# Nanobody variants against the cupin protein WbuC

A surface that mixes charges, exposed backbone and hydrophobic side chains poses an awkward problem: a binder must cover the greasy parts while replacing the water it strips from the polar ones. The site here was such a surface, formed by helix, strand and loop residues of the cupin fold metalloprotein WbuC from Fastidiosibacteraceae.

Target sequence: MKKIDHALMTAMAQNAKESPRLRAHHNFHAELSDLVNRLAIHLKKGTYIRPHRHSESHKWELIIALKGQMGVLIYDDMGVTVDKFVLGADGDTLGFEMKPNTWHALYAISEDALFFEVKPGPFTPTAEDDFAKWAPKEGDKEVVDFMRWQELAKVGESYS

Starting nanobody: EVQLVESGGGVVQPGRSLRLSCAASGFIFRLDSMHWVRQAPGKGLEWIGNIFSGGGTYYNPSLKSLVTISRDDSTNTLYLQMNSLRAEDTAIYYCARAYDDDPDWPIEYFQSWGKGTLVTVSS

Backbone model:
């Protein structure tokens, strides 16, 4: 039996705080080859999740908020924002599910945010073509400006 | 202070098996992903695999058939079992602590490293 309890949430928040990525994963699946991957992800404000997709035809993804507030951006193939909403445990949108090939990114609105993710396995590394070419790589100097754009972006807008 | 101390290295003949241990302290071991990495003489770092906080494992595909990673959360110990050792398995073997269970961490971002233990596979 594996619980999402306060001890786990506290440990994840501390790991995220100490991480250079400002986020932390905790896997519930025993192996990456499991048929269903289940994981918790803690975000600190300032973490950068490069816009990406899961291109395999069976790779839907369910996301449920557990703590705090996050912005969700959905893009088309050219990087134009097609949807933007707030995901929050105490808000109007508590969770969402994406079809395969959905370009998406999340950012933390609150200082700490936590969500749970369910997606088909087995795990495969995200291919280079499944990271958005119109978005900076993790660690690039442009990340700060891009993240500011994500916070201010409206439907119909793109970076640059 | 986080400490990772590898042991079990030494000289071993080709075809034999060897188990390495890593004693961990200074953090909540059961909540962290742990990794094994090796460096052959004159070569760069080669990631061997990891074991997540829940006990799940993920291996470098080129080494998957040769290695098994396990952990004992009651003794804060990480293990690497290596089978059918070859001369090319001669390397310094490191245990490392990652920040989380994300399998996509570049090895240069691992939070803590042991000092390594030398394994020499020689006739």
């Amino acid at each position: 039996m594996k619980k999402i309890d306060h001890a786990l949430m506290t440990a994840m928040a501390q790991n995220a705080k100490e991480s250079p990525r400002l986020r932390a994963h905790h896997n519930f699946h025993a192996e990456l080859s499991d048929l269903v991957n289940r994981l918790a992800i803690h975000l600190k404000k300032g973490t950068y999740i490069r816009p990406h997709r899961h291109s395999e035809s069976h790779k839907w993804e369910l996301i449920i908020a557990l703590k705090g507030q996050m912005g969700v951006l959905i893009y088309d193939d050219m990087g134009v924002t097609v949807d933007k909403f707030v995901l929050g445990a105490d808000g109007d949108t508590l969770g969402f599910e994406m079809k395969p090939n959905t370009w998406h990114a999340l950012y933390a609105i609150s200082e700490d945010a936590l969500f749970f993710e369910v997606k088909p396995g087995p795990f495969t590394p995200t291919a280079e073509d499944d990271f958005a070419k119109w978005a900076p790589k993790e660690g690039d100097k442009e990340v700060v400006d891009f993240m500011r754009w994500q916070e201010l972006a409206k439907v119909g807008e793109s970076y640059s | 202070e986080v400490q990772l101390v590898e042991s079990g290295g030494g000289v071993v003949q080709p075809g034999r098996s060897l188990r390495l241990s890593c004693a961990a302290s200074g953090f909540i071991f059961r909540l962290d992903s742990m990794h094994w990495v090796r460096q052959a003489p004159g070569k760069g770092l080669e990631w061997i695999g990891n074991i997540f906080s829940g006990g799940g494992t993920y291996y470098n595909p080129s080494l998957k058939s040769l290695v098994t990673i396990s952990r004992d959360d009651s003794t804060n110990t990480l293990y690497l079992q290596m089978n059918s050792l070859r001369a090319e398995d001669t390397a310094i073997y490191y245990c490392a602590r990652a920040y989380d269970d994300d399998p996509d961490w570049p090895i240069e971002y691992f939070q803590s490293w042991g000092k390594g233990t030398l394994v020499t596979v020689s006739s």

Every structure and every effect on binding was a computational prediction, and none was measured. Residues are numbered sequentially along each chain, without an antibody numbering scheme. All substitutions were in the nanobody, and each trial was built on and compared with the best design so far.

1. D102->I replaced an acid in CDR3 with a branched hydrocarbon. The starting design could not be placed reliably on the target, so the aspartate had no assignable partners. The variant ranked lower. Its placement was also uncertain, which left no structural explanation.

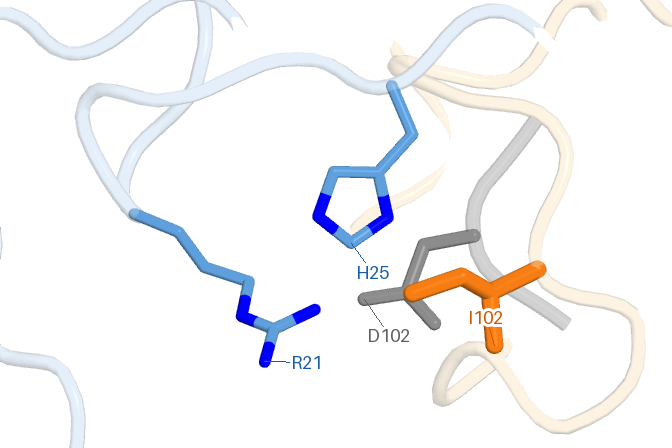
D102->I near target R21 and H25, with the old side chain in gray, the new one in orange and target residues in blue. Dashes in these pictures mark polar contacts in a single prediction; a bond that most other predictions lack is treated as absent in the text.

2. P103->F exchanged a CDR3 proline, its contacts likewise unknown, for a large aromatic residue. This was expected to hurt. No dependable binding mode emerged, although losing proline's restraint on the backbone may have loosened the loop.

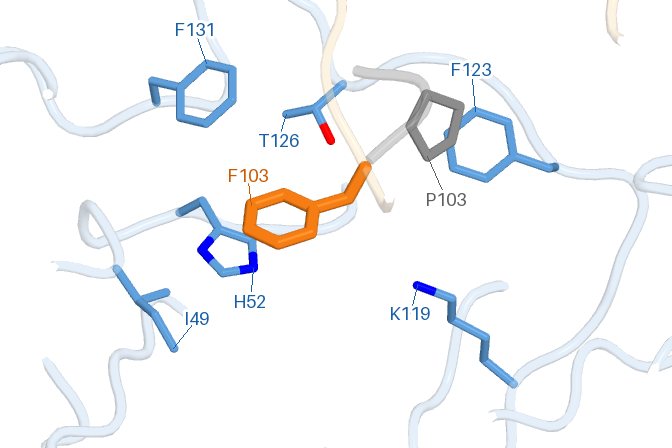
P103->F with the old binder laid onto the new pose, among target residues including H52, F123 and F131.

3. D100->E lengthened another CDR3 acid by a methylene, again with no known contacts to go on. The substitution was predicted to be damaging. The complex remained ill defined, but since the charge was unchanged, extra length or flexibility was the likelier cause.

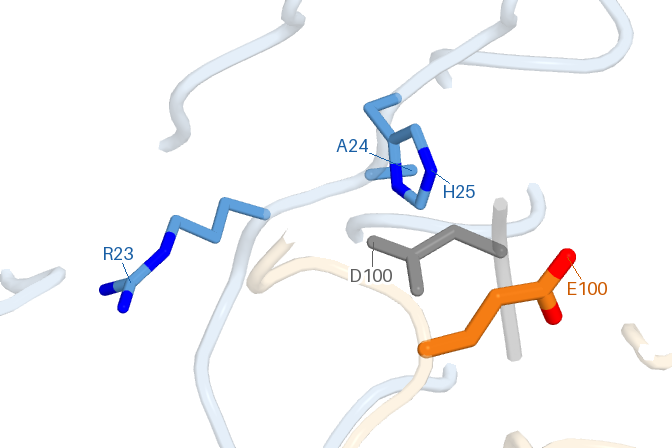
D100->E beside target R23, A24 and H25.

4. W105->L put a smaller, aliphatic side chain in place of a CDR3 tryptophan whose partners were undefined. It ranked higher and became the best design so far. The nanobody now had a credible position, with its L105 lying against target R21. Leucine can pack along the hydrocarbon stem of arginine, but without a reliable earlier structure this did not explain the gain.

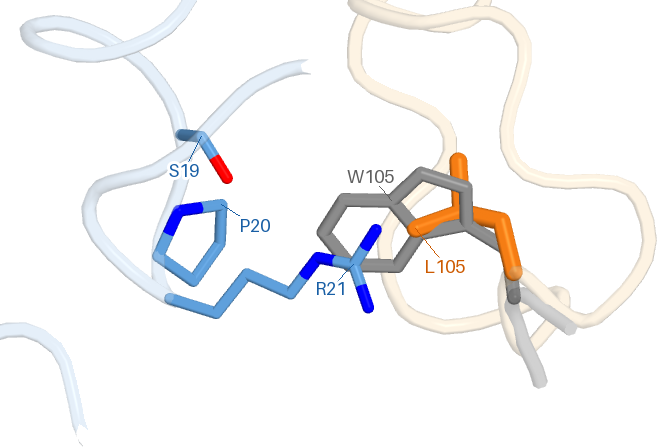
W105->L beside target S19, P20 and R21.

5. D104->G removed a CDR3 side chain that only grazed target F123, P125 and T126. The result ranked far lower, and the complex was no longer well defined. Such light contacts hardly accounted for the drop; more plausibly, the aspartate helped maintain a loop shape that flexible glycine could not.

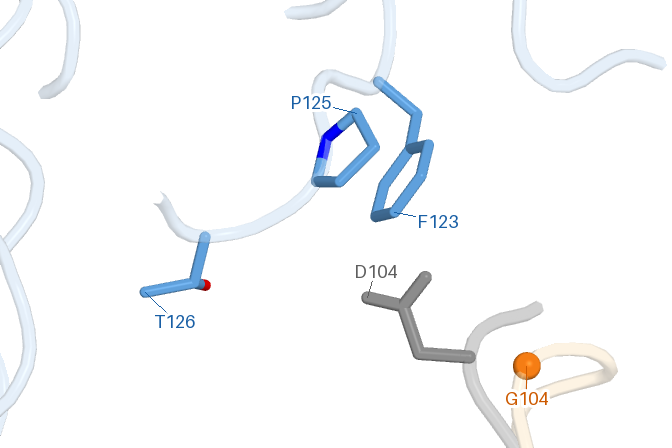
D104->G with the variant laid onto the earlier design's pose, near target F123, P125 and T126.

6. Y99->H/D100->S changed adjacent CDR3 residues. The tyrosine had rested against target N15, E18 and S19, with a hydrogen bond from its backbone to N15, while the aspartate had formed a salt bridge with target R21 and touched A24 and H25. The pair was predicted to be advantageous and was carried forward. Binder H99 packed against target N15 and E18, and binder S100 sat on target A24 and hydrogen-bonded to the backbone of H25. A short hydroxyl side chain may suit this strand, where an acid would be costly to desolvate, but neither substitution could be credited alone.

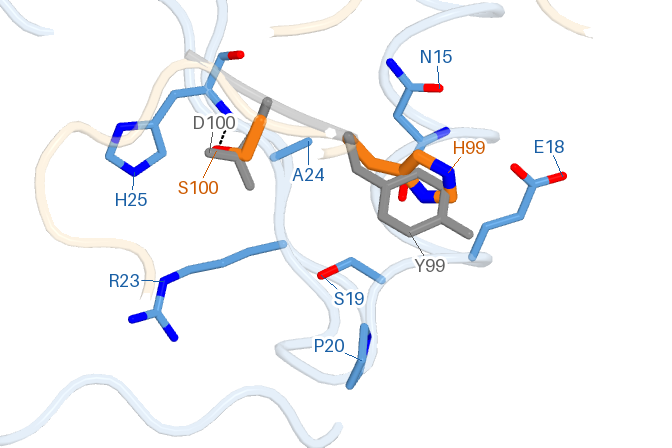
Y99->H/D100->S with target residues including N15, E18, A24 and H25.

7. P103->I kept hydrophobic character where the CDR3 proline now nestled against target L32 and F123. It was expected to hurt badly, and no reliable placement survived. With phenylalanine also having ranked lower, the position appeared to need proline's compact ring or its backbone constraint, beyond simple hydrophobicity.

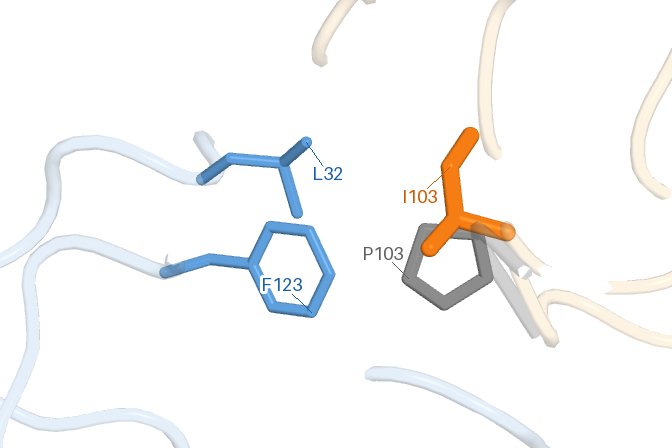
P103->I beside target L32 and F123.

8. D102->P replaced the CDR3 aspartate that paired with target R21 and leaned on H25. The variant ranked far lower and could not be positioned with confidence. Proline and isoleucine both lack the carboxylate, which suggested that the charge mattered, although proline may also have distorted the loop.

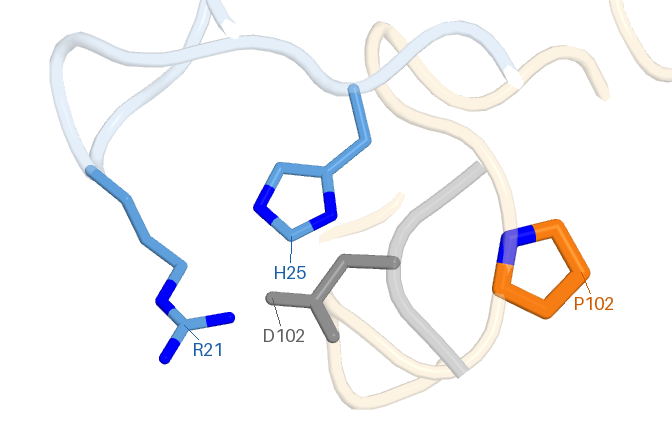
D102->P beside target R21 and H25.

9. G56->F/D104->T altered two loops. The CDR2 glycine had made a main-chain hydrogen bond with the backbone of target A30, and the CDR3 aspartate had brushed target R21, F123, P125 and T126. Together the substitutions were predicted to be severely damaging, and the binding mode became uncertain. A phenyl ring might have obstructed the close backbone approach, or threonine might have reshaped CDR3; the trial could not separate these effects.

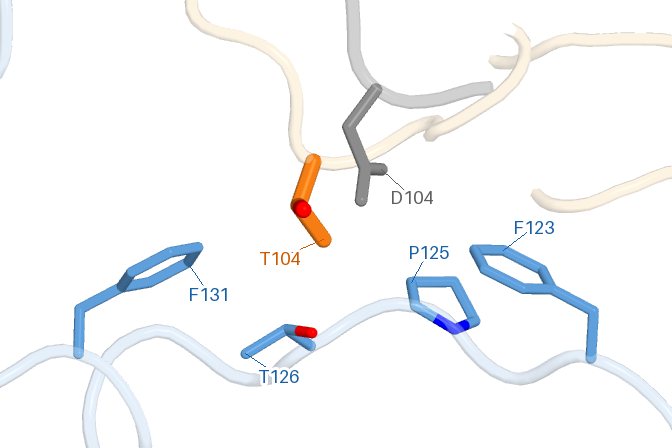
D104->T near target F123, P125, T126 and F131.

10. R97->Y replaced an arginine at the base of CDR3 that formed a salt bridge with target E18. It was predicted to be tolerated, ranking about level, and was not kept. The tyrosine found no lasting partner on the target, while binder Y109 gained packing against target R21. Either the salt bridge contributed little, as is common for exposed ion pairs, or the new packing offset its loss.

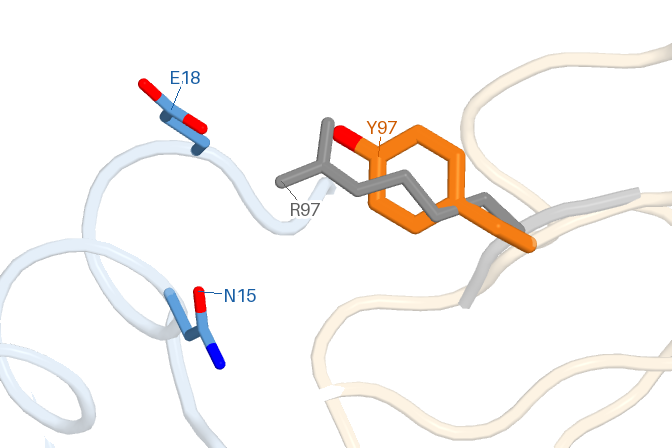
R97->Y near target N15 and E18.

11. D32->V put a small hydrophobic residue in CDR1, where the aspartate had hydrogen-bonded to target N15. The ranking was essentially unchanged, and the aspartate stayed. Valine only skimmed target N15, and binder Y109 again settled against target R21. The hydrogen bond therefore seemed replaceable.

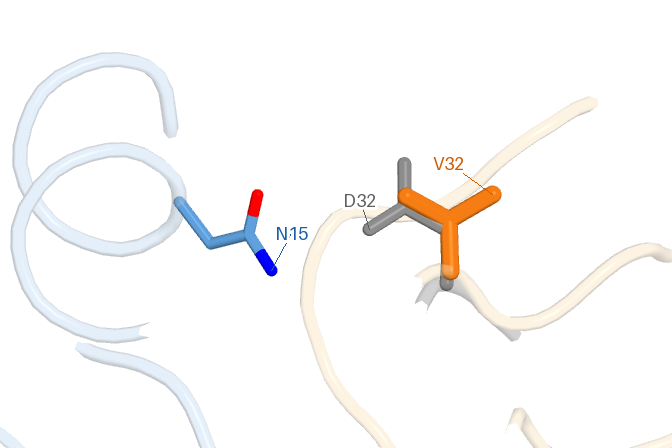
D32->V beside target N15.

12. L105->W restored the original tryptophan where leucine had been lying against target R21. This ranked far higher and became the best design so far. The indole reached both S19 and R21 of the target, and binder Y109 also packed against that arginine. Aromatic faces can offer arginine broad packing and cation–π attraction, which may have contributed. Since leucine had been preferred in trial 4, the advantage evidently depended on the intervening substitutions at binder positions 99 and 100.

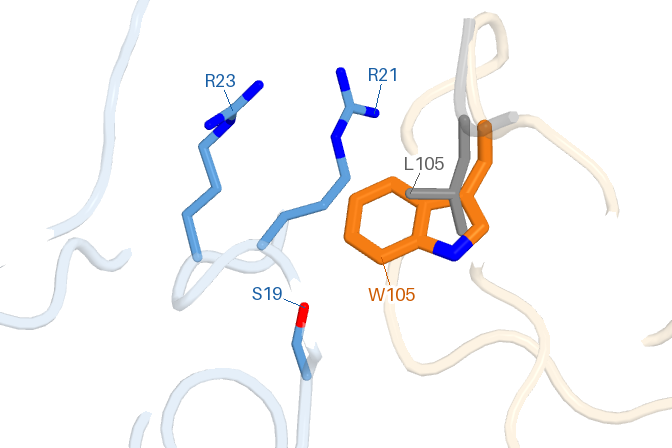
L105->W beside target S19, R21 and R23.

13. S100->Q lengthened the CDR3 side chain that touched target A24 and hydrogen-bonded to the backbone of H25. It was predicted to be strongly damaging. Glutamine still contacted both residues but lacked the hydrogen bond. Binder H99 also lost its packing on target N15, while binder D104 gained contact with target F123 and P125, suggesting that the loop had shifted. As with glutamate earlier, the side chain was probably too long for this spot.

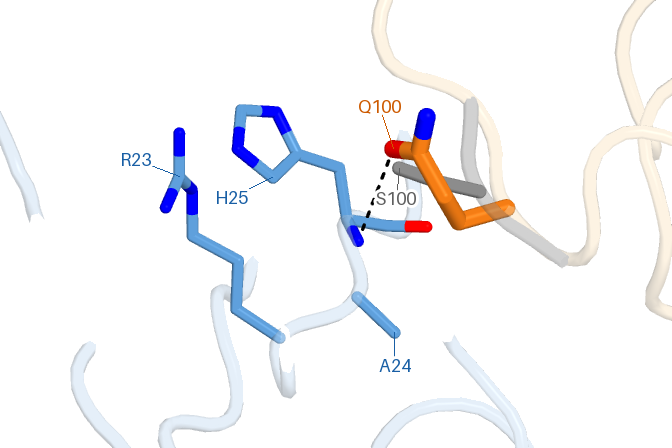
S100->Q beside target R23, A24 and H25.

14. D32->Y introduced an aromatic ring at the CDR1 aspartate that hydrogen-bonded to target N15. The design ranked far lower. Tyrosine both hydrogen-bonded to and packed against N15, yet binder H99 lost a hydrogen bond to target E18, and binder Q111 lost its bond to that residue's backbone. Given that valine was tolerated, the ring's bulk may have disturbed how the nanobody sat against the helix.

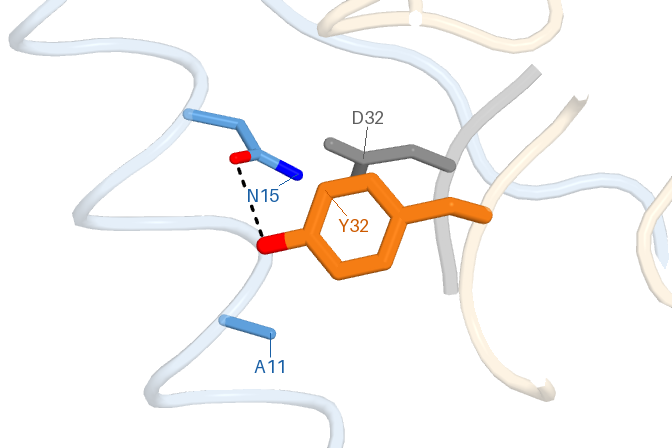
D32->Y near target A11 and N15.

15. F110->L trimmed a CDR3 residue that had no persistent contact with the target. The substitution was expected to help and was kept. Leucine made no lasting contact either. Binder H99 gained packing against target S19 as binder W105 lost it, and the hydrogen bonds from binder H99 and Q111 to target E18 disappeared. These changes did not explain the gain, which may have come from how the loop packed internally. They did suggest that losing those same bonds was not enough to explain trial 14.

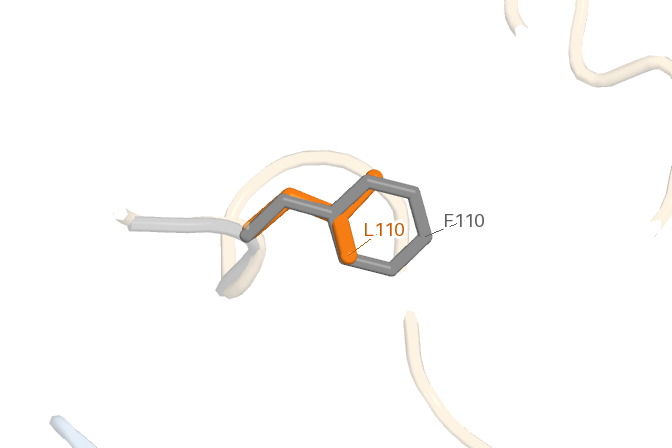
F110->L, with no target residue close enough to be drawn.

The best design overall came from trial 15. It carried Y99->H/D100->S/F110->L, with tryptophan back at position 105. It ranked far higher than the start, and its interface was predicted with confidence.

Final nanobody: EVQLVESGGGVVQPGRSLRLSCAASGFIFRLDSMHWVRQAPGKGLEWIGNIFSGGGTYYNPSLKSLVTISRDDSTNTLYLQMNSLRAEDTAIYYCARAHSDDPDWPIEYLQSWGKGTLVTVSS

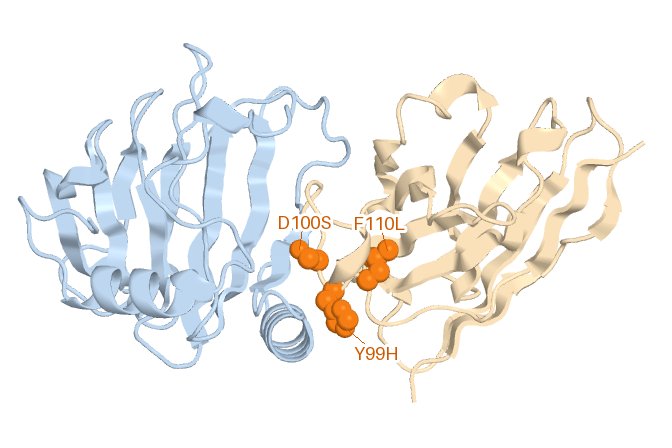
The whole final complex, with the target in pale blue, the binder in pale orange and side chains that differ from the start as orange spheres.

The predictions favored a binder whose CDR3 lay along the target strand from A24 to N27 and gathered around target R21. On the strand, binder S100 and D101 hydrogen-bonded to the target backbone, and position 100 was best served by a short polar side chain. Around the arginine, the preferred arrangement was an acid at binder 102, a backbone hydrogen bond from binder D104, and aromatic packing from binder W105 and Y109, with tryptophan favored only once H99 and S100 were present. The hydrophobic patch of target L32 and F123 was covered by binder P103, F52 and Y58, while binder G56 met the backbone of target A30. Of these binder residues, F52, Y58, D101 and Y109 were never varied, and G56 never alone, so their roles rested on modelled contacts.

The contacts with target N15 and E18 on the helix looked more negotiable: binder H99 packed there, and the polar bonds from binder D32 or R97 could be given up with little predicted change. Away from direct contact, leucine was preferred to phenylalanine at binder 110. The predictions argued against a bulky ring at binder position 32, longer side chains at 100, and replacing any of the binder's D102, P103 and D104, even where the side chain seemed to touch very little.